# Fitting a nanobody to a DsrE/DsrF/DsrH-like protein

A surface rich in alanine and glycine offers a binder few side chains to grip, and much of its polar chemistry belongs to the backbone. That was the problem posed by this site on a DsrE/DsrF/DsrH-like protein from Actinomycetota, where a helix ends in a glycine and proline loop, with a few charged residues nearby. All structures and verdicts here came from computational prediction, with no assay behind them.

Target sequence: MPRKHLVFFTAADPRTDPGPTWSAYHFAEVAARAGLDAEVRLAGDAVRVAQPDGIADDDRGKELRAKVEAAAGGPFLVSL

Starting nanobody: EVQLVESGGGLVQAGGSLRLSCVASGITLANNKLAWYRQPPGNERDWVATIFRENTYYADSVKGRFTVSRDNAKNTLYLQMNSLEPEDTATYYCWDVTARIWGQGTLVTVSS

Computed backbone of the complex, before any changes:
């Protein structure tokens, strides 16, 4: 059983720089699917993922939006 | 004290079915995000299914064969496993994602 809590942190603005937030969600998903105790923590500008227009409209933003939506079924939590 | 206790594992022939149970005490499961995992012999623990609110989610390898559900009155999480294959042989664990608590595991062996 996992003995530590892995927190994948991001404070990057998903409207202007979606990459770090995508990475936090992606690695949390990978870790959690492998049985590790993973969590995404959103801070600073990264909290904008919850806003209607808070994520970029380009290809990187579309990928982040898909990750954020998929997190509903992911075996990990997203916290602020 | 908070506990999750799995049961229902056993030996079954390929093509058979089993239903696993995970009974919680000390917490209420109804509002929590819950998951089943499995650990094949000699391998890492793998995600199987998640239930949260009215929605269920499955790993590709079990989609269509396994069904996760919850009985709030009995504070119990279930995994119905149909069309079992030898590759489903593993110890199955329940995981309360919200409370971050693992169960003890129940062994499922599928023979060919």
């Amino acid at each position: 059983m996992p003995r530590k809590h892995l927190v994948f942190f991001t404070a990057a603005d998903p409207r202007t720089d979606p990459g770090p937030t995508w990475s936090a969600y992606h690695f949390a998903e990978v870790a959690a699917r492998a049985g590790l105790d993973a969590e995404v923590r959103l801070a600073g500008d990264a909290v904008r993922v919850a806003q209607p227009d808070g994520i970029a409209d380009d290809d990187r933003g579309k990928e982040l939006r898909a990750k954020v939506e998929a997190a509903a079924g992911g075996p990990f939590l997203v916290s602020l | 004290e908070v506990q999750l206790v799995e049961s229902g594992g056993g030996l079954v022939q390929a093509g058979g079915s089993l239903r696993l149970s995970c009974v919680a005490s000390g917490i209420t499961l109804a509002n929590n995000k819950l998951a089943w995992y499995r650990q094949p012999p000699g391998n890492e623990r793998d995600w199987v299914a998640t239930i949260f609110r009215e929605n269920t989610y499955y790993a590709d390898s079990v989609k269509g064969r396994f069904t996760v559900s919850r009985d709030n009155a009995k504070n119990t999480l279930y995994l119905q496993m149909n069309s079992l294959e030898p590759e489903d042989t593993a110890t199955y664990y329940c995981w309360d994602v919200t409370a971050r608590i693992w169960g003890q595991g129940t062994l499922v062996t599928v023979s060919s």

Residues are numbered sequentially along each chain, without an antibody numbering scheme. Each mutant was made from, and compared with, the best design up to that point, called the parent.

## The glycine loop and its flanks

The first mutant was A35L + T50W. The binder's Ala35, in CDR1, only grazed target Pro75, while Thr50, in CDR2, lay against target Gly73 and hydrogen-bonded to its backbone. The pair ranked far worse than the parent, and no reliable complex was predicted. Two larger side chains may have crowded the loop, though their effects could not be separated.

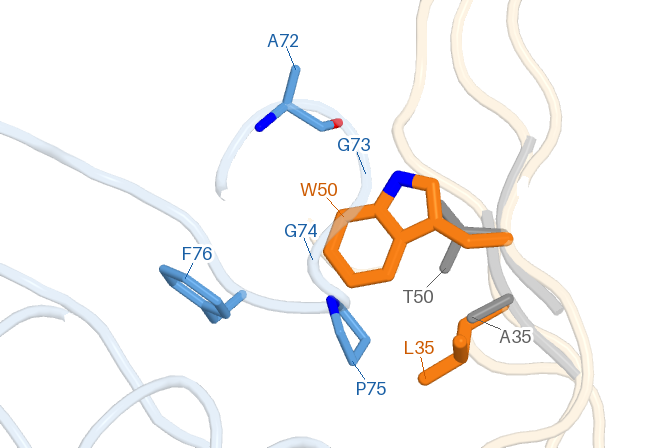
A35L + T50W overlaid on the parent's pose near target Ala72 to Phe76, with old side chains gray, new ones orange and target residues blue. These views use one predicted model apiece and draw its polar contacts as dashes; the discussion ignores those that don't recur across predictions.

T50V + W95A removed the threonine hydroxyl facing target Gly73, along with a CDR3 tryptophan that rested on target Asp37. Predicted binding was reduced. Val50 touched Gly73 and Pro75 but could form no side-chain hydrogen bond, and Ala95 made no lasting contact. The binder's Trp102 picked up target Arg3 and Asp37, apparently too little to compensate.

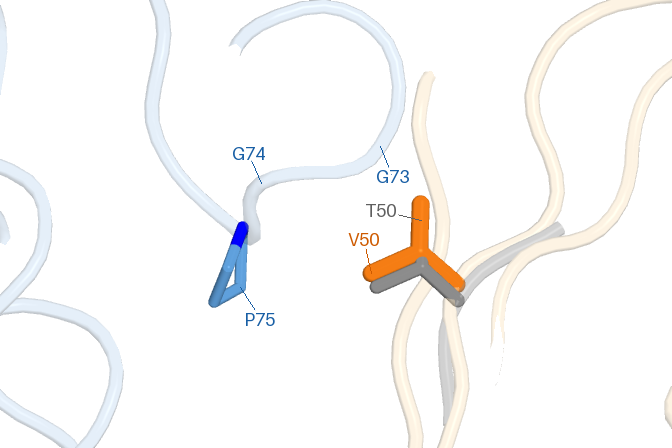
T50V beside target Gly73, Gly74 and Pro75.

In T50N + R100S, the same threonine was replaced together with CDR3 Arg100, which hydrogen-bonded to target His5 and formed a salt bridge with Asp37. This mutant scored far below the parent and could not be placed with confidence. Serine has neither the reach nor the charge of arginine, a plausible cause, although Asn50 may have contributed.

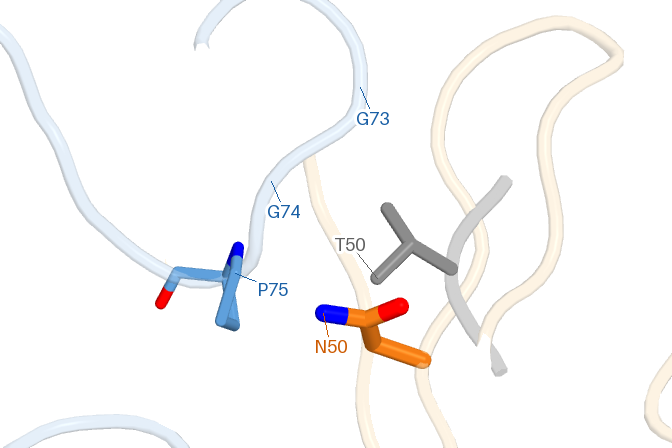
T50N with target Gly73, Gly74 and Pro75.

Y57I replaced a CDR2 ring that lay across target Ala72 and Gly73. Predicted binding was essentially unchanged, and the parent was kept. Ile57 touched only Gly73, and binder Thr50 lost its hydrogen bond. Evidently neither the ring nor that bond was indispensable in this setting.

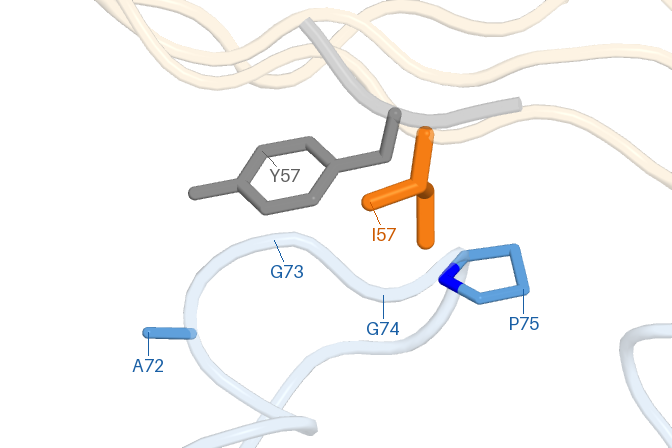
Y57I next to target Ala72 through Pro75.

Y57N + R100H exchanged that tyrosine for a small amide and altered the arginine that engaged target His5 and Asp37. It came out far behind in the prediction, without a dependable binding mode. Histidine is shorter than arginine and mostly neutral, so it may have served the acid poorly, but the tyrosine's contact surface was given up at the same time.

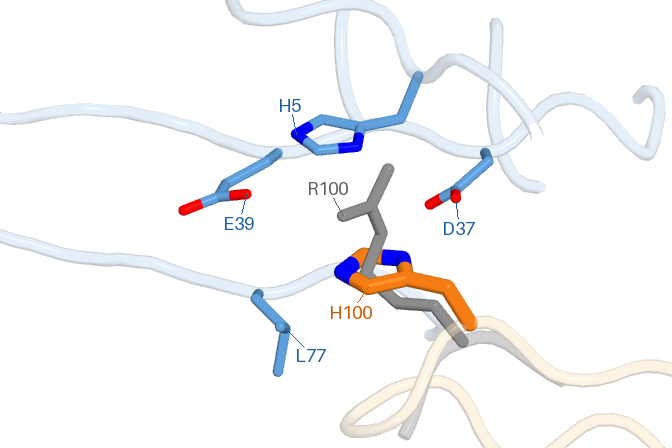
R100H among target His5, Asp37, Glu39 and Leu77.

## CDR1 and CDR3 around target Asp37 and Leu77

A30R + W95K changed a CDR1 alanine with no persistent target contact and the tryptophan resting on target Asp37. The mutant ranked better and became the parent. Lys95 formed a salt bridge with Asp37 while binder Arg100 lost its own, and binder Trp102 met target Gly35. An amine probably suited the carboxylate better than an indole did. Arg30 stayed out of contact, but an indirect contribution could not be excluded.

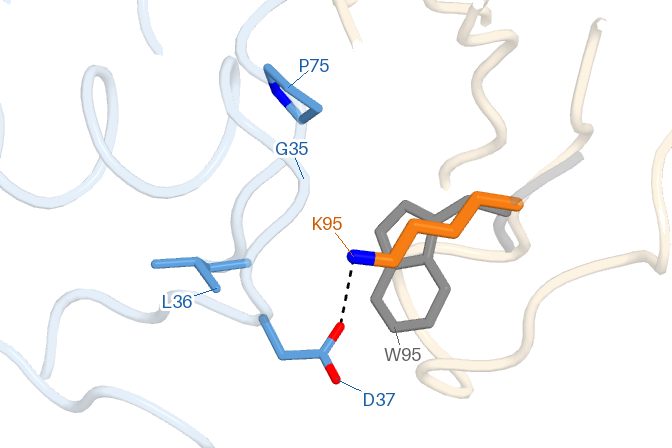
W95K with target Gly35, Leu36, Asp37 and Pro75.

T98N altered a CDR3 threonine that just brushed target Leu77. This replacement was expected to enhance affinity and was carried forward. Asn98 settled against Leu77, as did binder Lys33. Asparagine is no obvious partner for leucine, so the gain may have reflected a better seating of the loop.

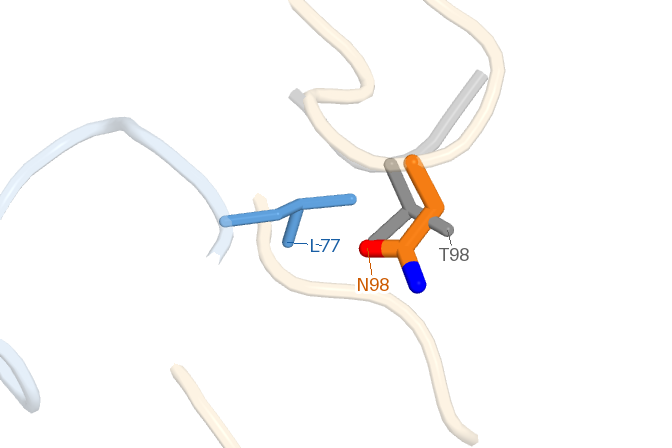
T98N alongside target Leu77.

K95W + N98D restored tryptophan in place of the lysine paired with target Asp37 and made the residue against Leu77 acidic. It scored below the parent. Trp95 touched Asp37 without a salt bridge, Asp98 hardly reached Leu77, and the contacts recently gained by binder Lys33 and Trp102 disappeared. Both the lost ion pair and a carboxylate beside leucine were plausible costs.

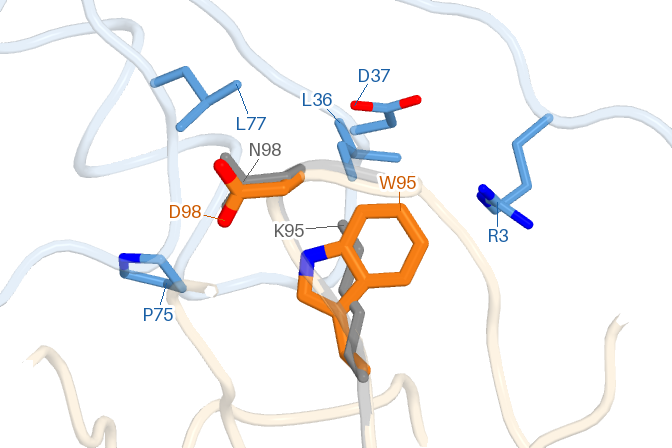
K95W + N98D near target Arg3, Asp37, Pro75 and Leu77.

## The helix end and the neighbouring backbone

K33Y + N98M replaced two binder residues touching target Leu77. Lys33, in CDR1, also hydrogen-bonded to the backbone of target Ala71, Ala72, Gly74 and Phe76. Predicted binding was greatly reduced, and no credible pose emerged. A lysine ammonium group can serve several carbonyls at a helix end, which tyrosine probably could not reproduce. The methionine's share was unknown.

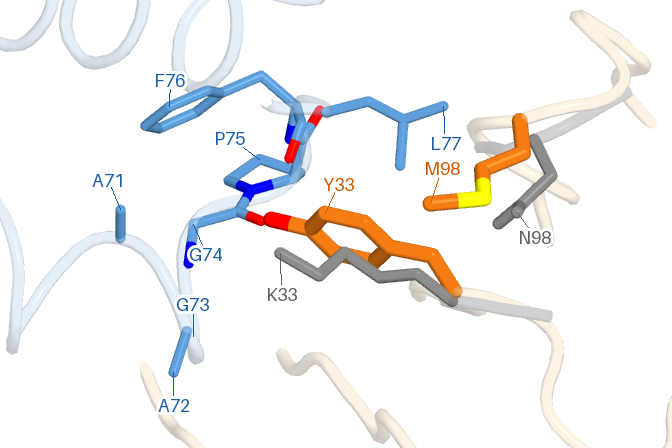
K33Y + N98M overlaid on the parent's pose, with target Ala71 through Leu77.

K33R + N98R put arginine at both positions, facing that same target backbone and Leu77. The mutant ranked worse. The binder's new Arg33 bonded to Ala72 and Gly74 but missed Ala71 and Phe76, while Arg98 kept contact with Leu77. The flat guanidinium group seemed to fit the carbonyl cluster less well than a compact amine, although the second arginine may also have mattered.

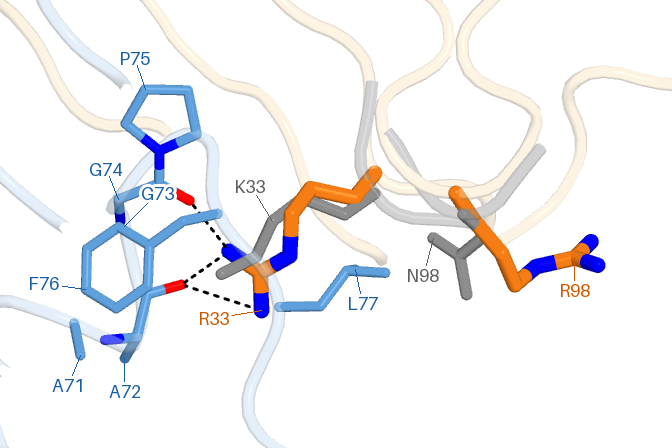
K33R + N98R beside target Ala71 through Leu77.

A35K lengthened the binder alanine that skimmed target Pro75. It was expected to reduce affinity sharply, and the predicted placement was unreliable. Taken with the earlier mutant containing leucine here, this suggested little room beside the proline. A lysine might also have had to bury its charge.

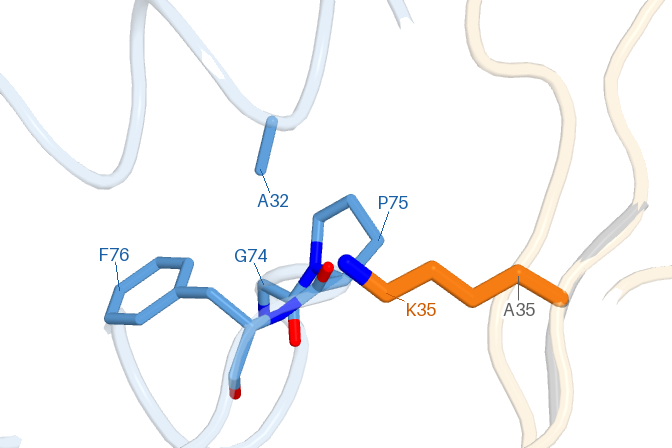
A35K overlaid on the parent's pose near target Ala32, Gly74, Pro75 and Phe76.

## CDR2 and the edges of the site

L34N + Y57R changed a CDR1 leucine with no regular target contact and the tyrosine covering target Ala72 and Gly73. The pair came out ahead in the prediction and became the parent. Arg57 formed a salt bridge with target Glu29, hydrogen-bonded to the Ala70 backbone and lay along Gly73 and Gly74. Binder Asn55 reached Ala72, while Lys33 let go of Ala72 and Leu77. Arginine's reach and charge probably outweighed its closeness to the like-charged target Arg33. Asn34 made no steady contact, and its role was not tested separately.

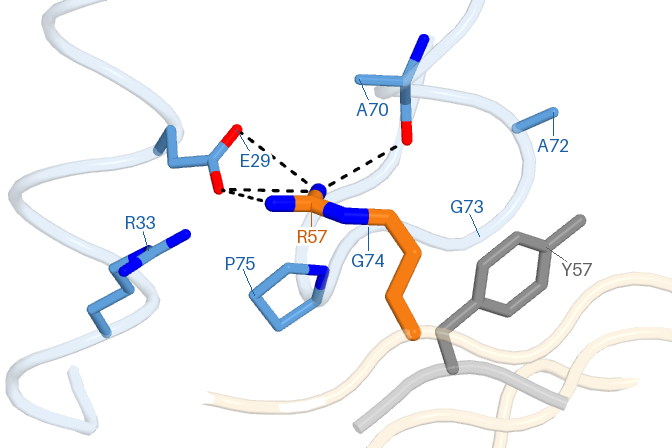
Y57R with target Glu29, Arg33, Ala70 and Ala72 through Pro75.

F52I + V97Y replaced a CDR2 phenylalanine at the fringe of target Ala72 and a CDR3 valine against Leu77. This scored below the parent. Ile52 remained peripheral, whereas Tyr97 touched Pro75 and Leu77 and bonded to the Pro75 backbone. Elsewhere, binder Asn55, Arg57 and Arg100 lost packing contacts while Lys33 and Asn98 gained contacts. This mixed exchange did not clearly explain the decline.

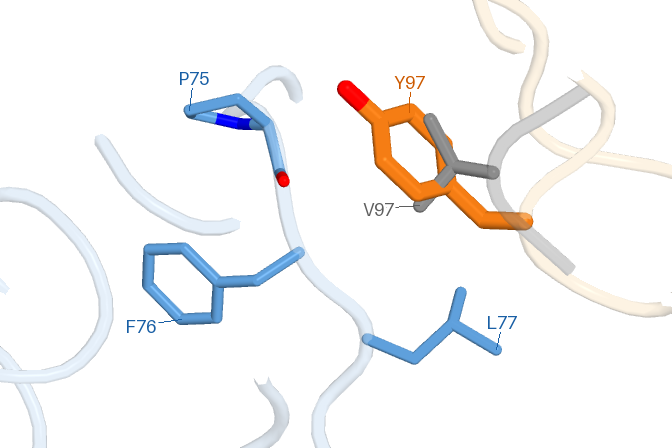
V97Y against target Pro75, Phe76 and Leu77.

F52Y + K95I added a hydroxyl to the ring near target Ala72 and replaced the lysine paired with Asp37. Predicted binding fell steeply. Tyr52 was as marginal as the phenylalanine, and Ile95 only grazed target Arg3. Binder Asn55 also lost Ala72, and Trp102 traded Gly35 for Arg3. The missing salt bridge was the likeliest cause, since every mutant that removed Lys95 fell behind.

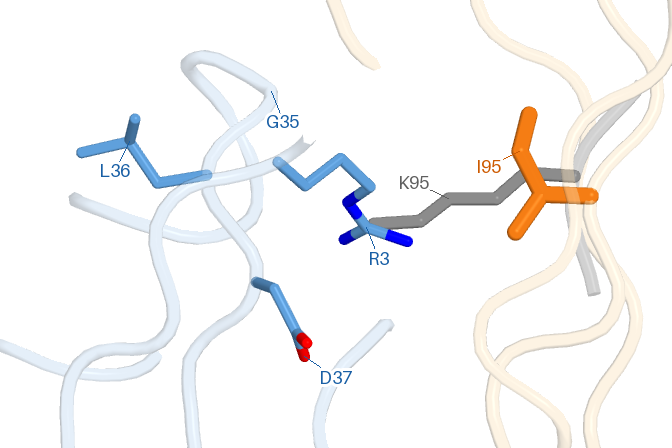
K95I near target Arg3, Gly35, Leu36 and Asp37.

K33D + F52A reversed the charge of the lysine bonded to the backbone of target Ala71, Gly74 and Phe76, and trimmed the ring near Ala72. It ranked worse. Asp33 made none of those bonds, as expected of a carboxylate facing carbonyls. Ala52 touched Gly73, and binder Arg57 moved its hydrogen bond from Ala70 to Gly74. These adjustments may have cushioned the loss.

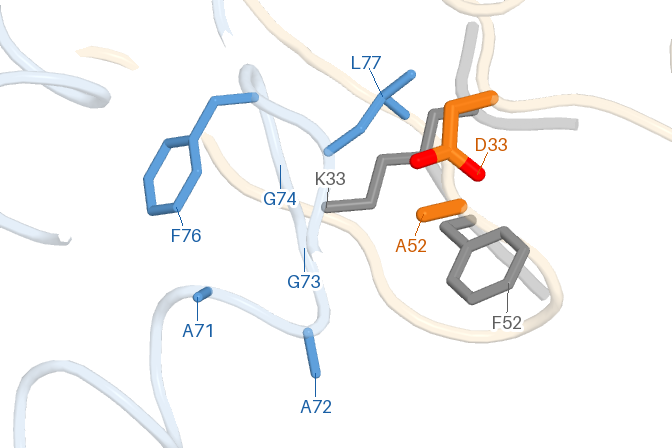
K33D + F52A with target Ala71 through Gly74, Phe76 and Leu77.

K33H + N98I changed the same backbone-bound lysine and the asparagine, which in this parent only brushed target Leu77. The mutant came out far behind, with no trustworthy predicted complex. A short, largely uncharged imidazole was presumably a poor substitute for the amine, though a branched residue at 98 could also have disturbed CDR3.

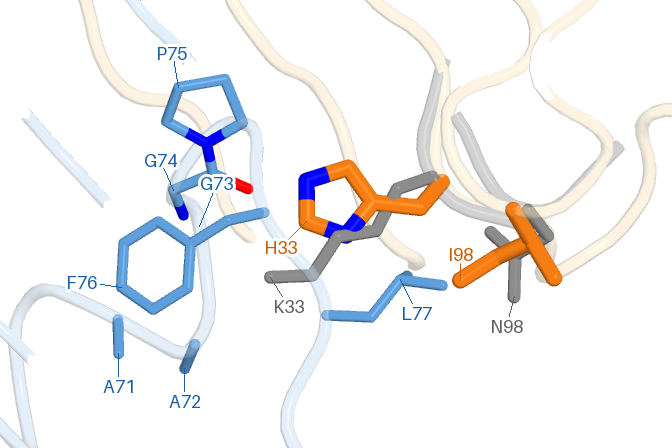
K33H + N98I overlaid on the parent's pose beside target Ala71 through Leu77.

T50Q + R57Q replaced the threonine against target Gly73 and Gly74 and the arginine paired with Glu29. It was expected to reduce affinity substantially. Gln50 hydrogen-bonded to both glycines and Gln57 retained the bond to Ala70, but the salt bridge was gone. Extra neutral bonds apparently did not make up for that, and the larger residue at 50 may have carried its own cost.

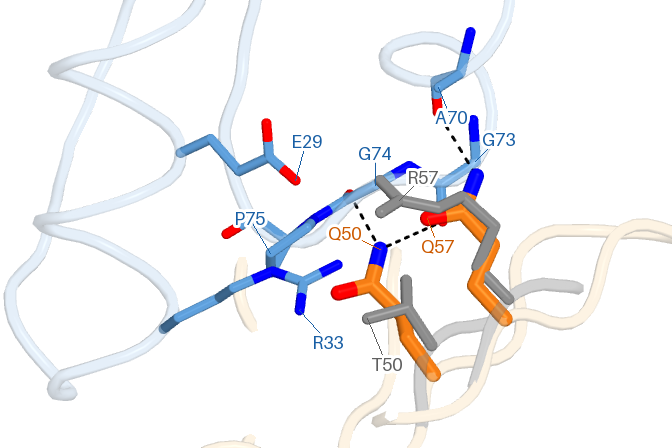
T50Q + R57Q with target Glu29, Arg33, Ala70 and Gly73 through Pro75.

R57K + R100K preserved both charges, one facing target Glu29 and the Ala70 backbone, the other His5 and Asp37. The mutant scored below the parent. Both lysines kept some packing, but Lys57 lost the salt bridge and backbone bond, and Lys100 lost the hydrogen bond to His5. Charge alone seemed insufficient without arginine's length and spread of hydrogen-bond donors.

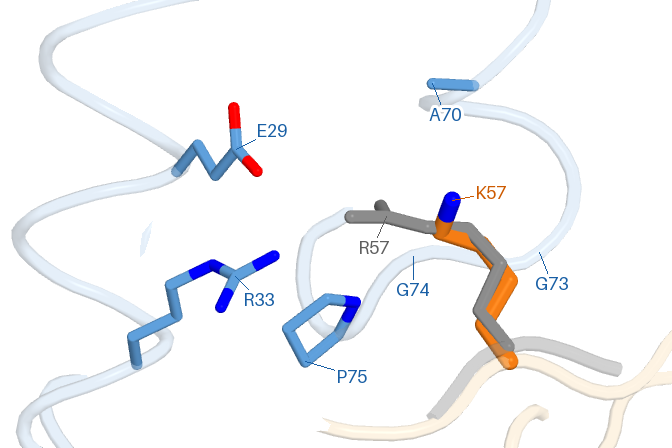
R57K near target Glu29, Arg33, Ala70 and Gly73 through Pro75.

## The complete interface

The best design was A30R + L34N + Y57R + W95K + T98N. It ranked far better than the starting nanobody, and its interface was predicted with confidence.

Final sequence: EVQLVESGGGLVQAGGSLRLSCVASGITLRNNKNAWYRQPPGNERDWVATIFRENTRYADSVKGRFTVSRDNAKNTLYLQMNSLEPEDTATYYCKDVNARIWGQGTLVTVSS

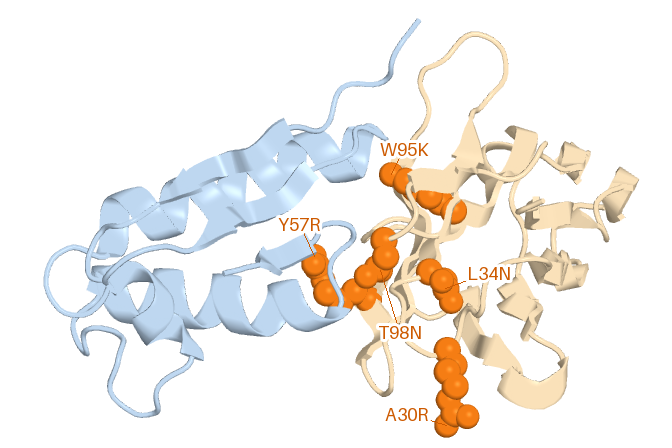
The final complex, with the target pale blue, the binder pale orange and side chains that differ from the start as orange spheres.

The predictions favored basic side chains of particular shapes at four binder positions. Lysine at 33 served the backbone of target Ala71, Gly74 and Phe76, and lysine at 95 paired with Asp37. Arginine at 57 spanned Glu29 and the Ala70 backbone, and arginine at 100 engaged His5. Most of the evidence came from paired replacements, so these individual assignments remained inferences.

Around them, the predictions favored modest side chains: alanine at 35 near target Pro75, threonine at 50 against the glycines, and valine at 97 and asparagine at 98 near Leu77. The binder's framework residues Tyr37 and Trp47 hydrogen-bonded to the backbone of target Ala32 and Arg33, respectively, and Trp102 covered Gly35, but none was varied.

The modelled results argued against added bulk or charge at binder position 35, neutral replacements for the two salt-bridging residues, and treating lysine and arginine as interchangeable.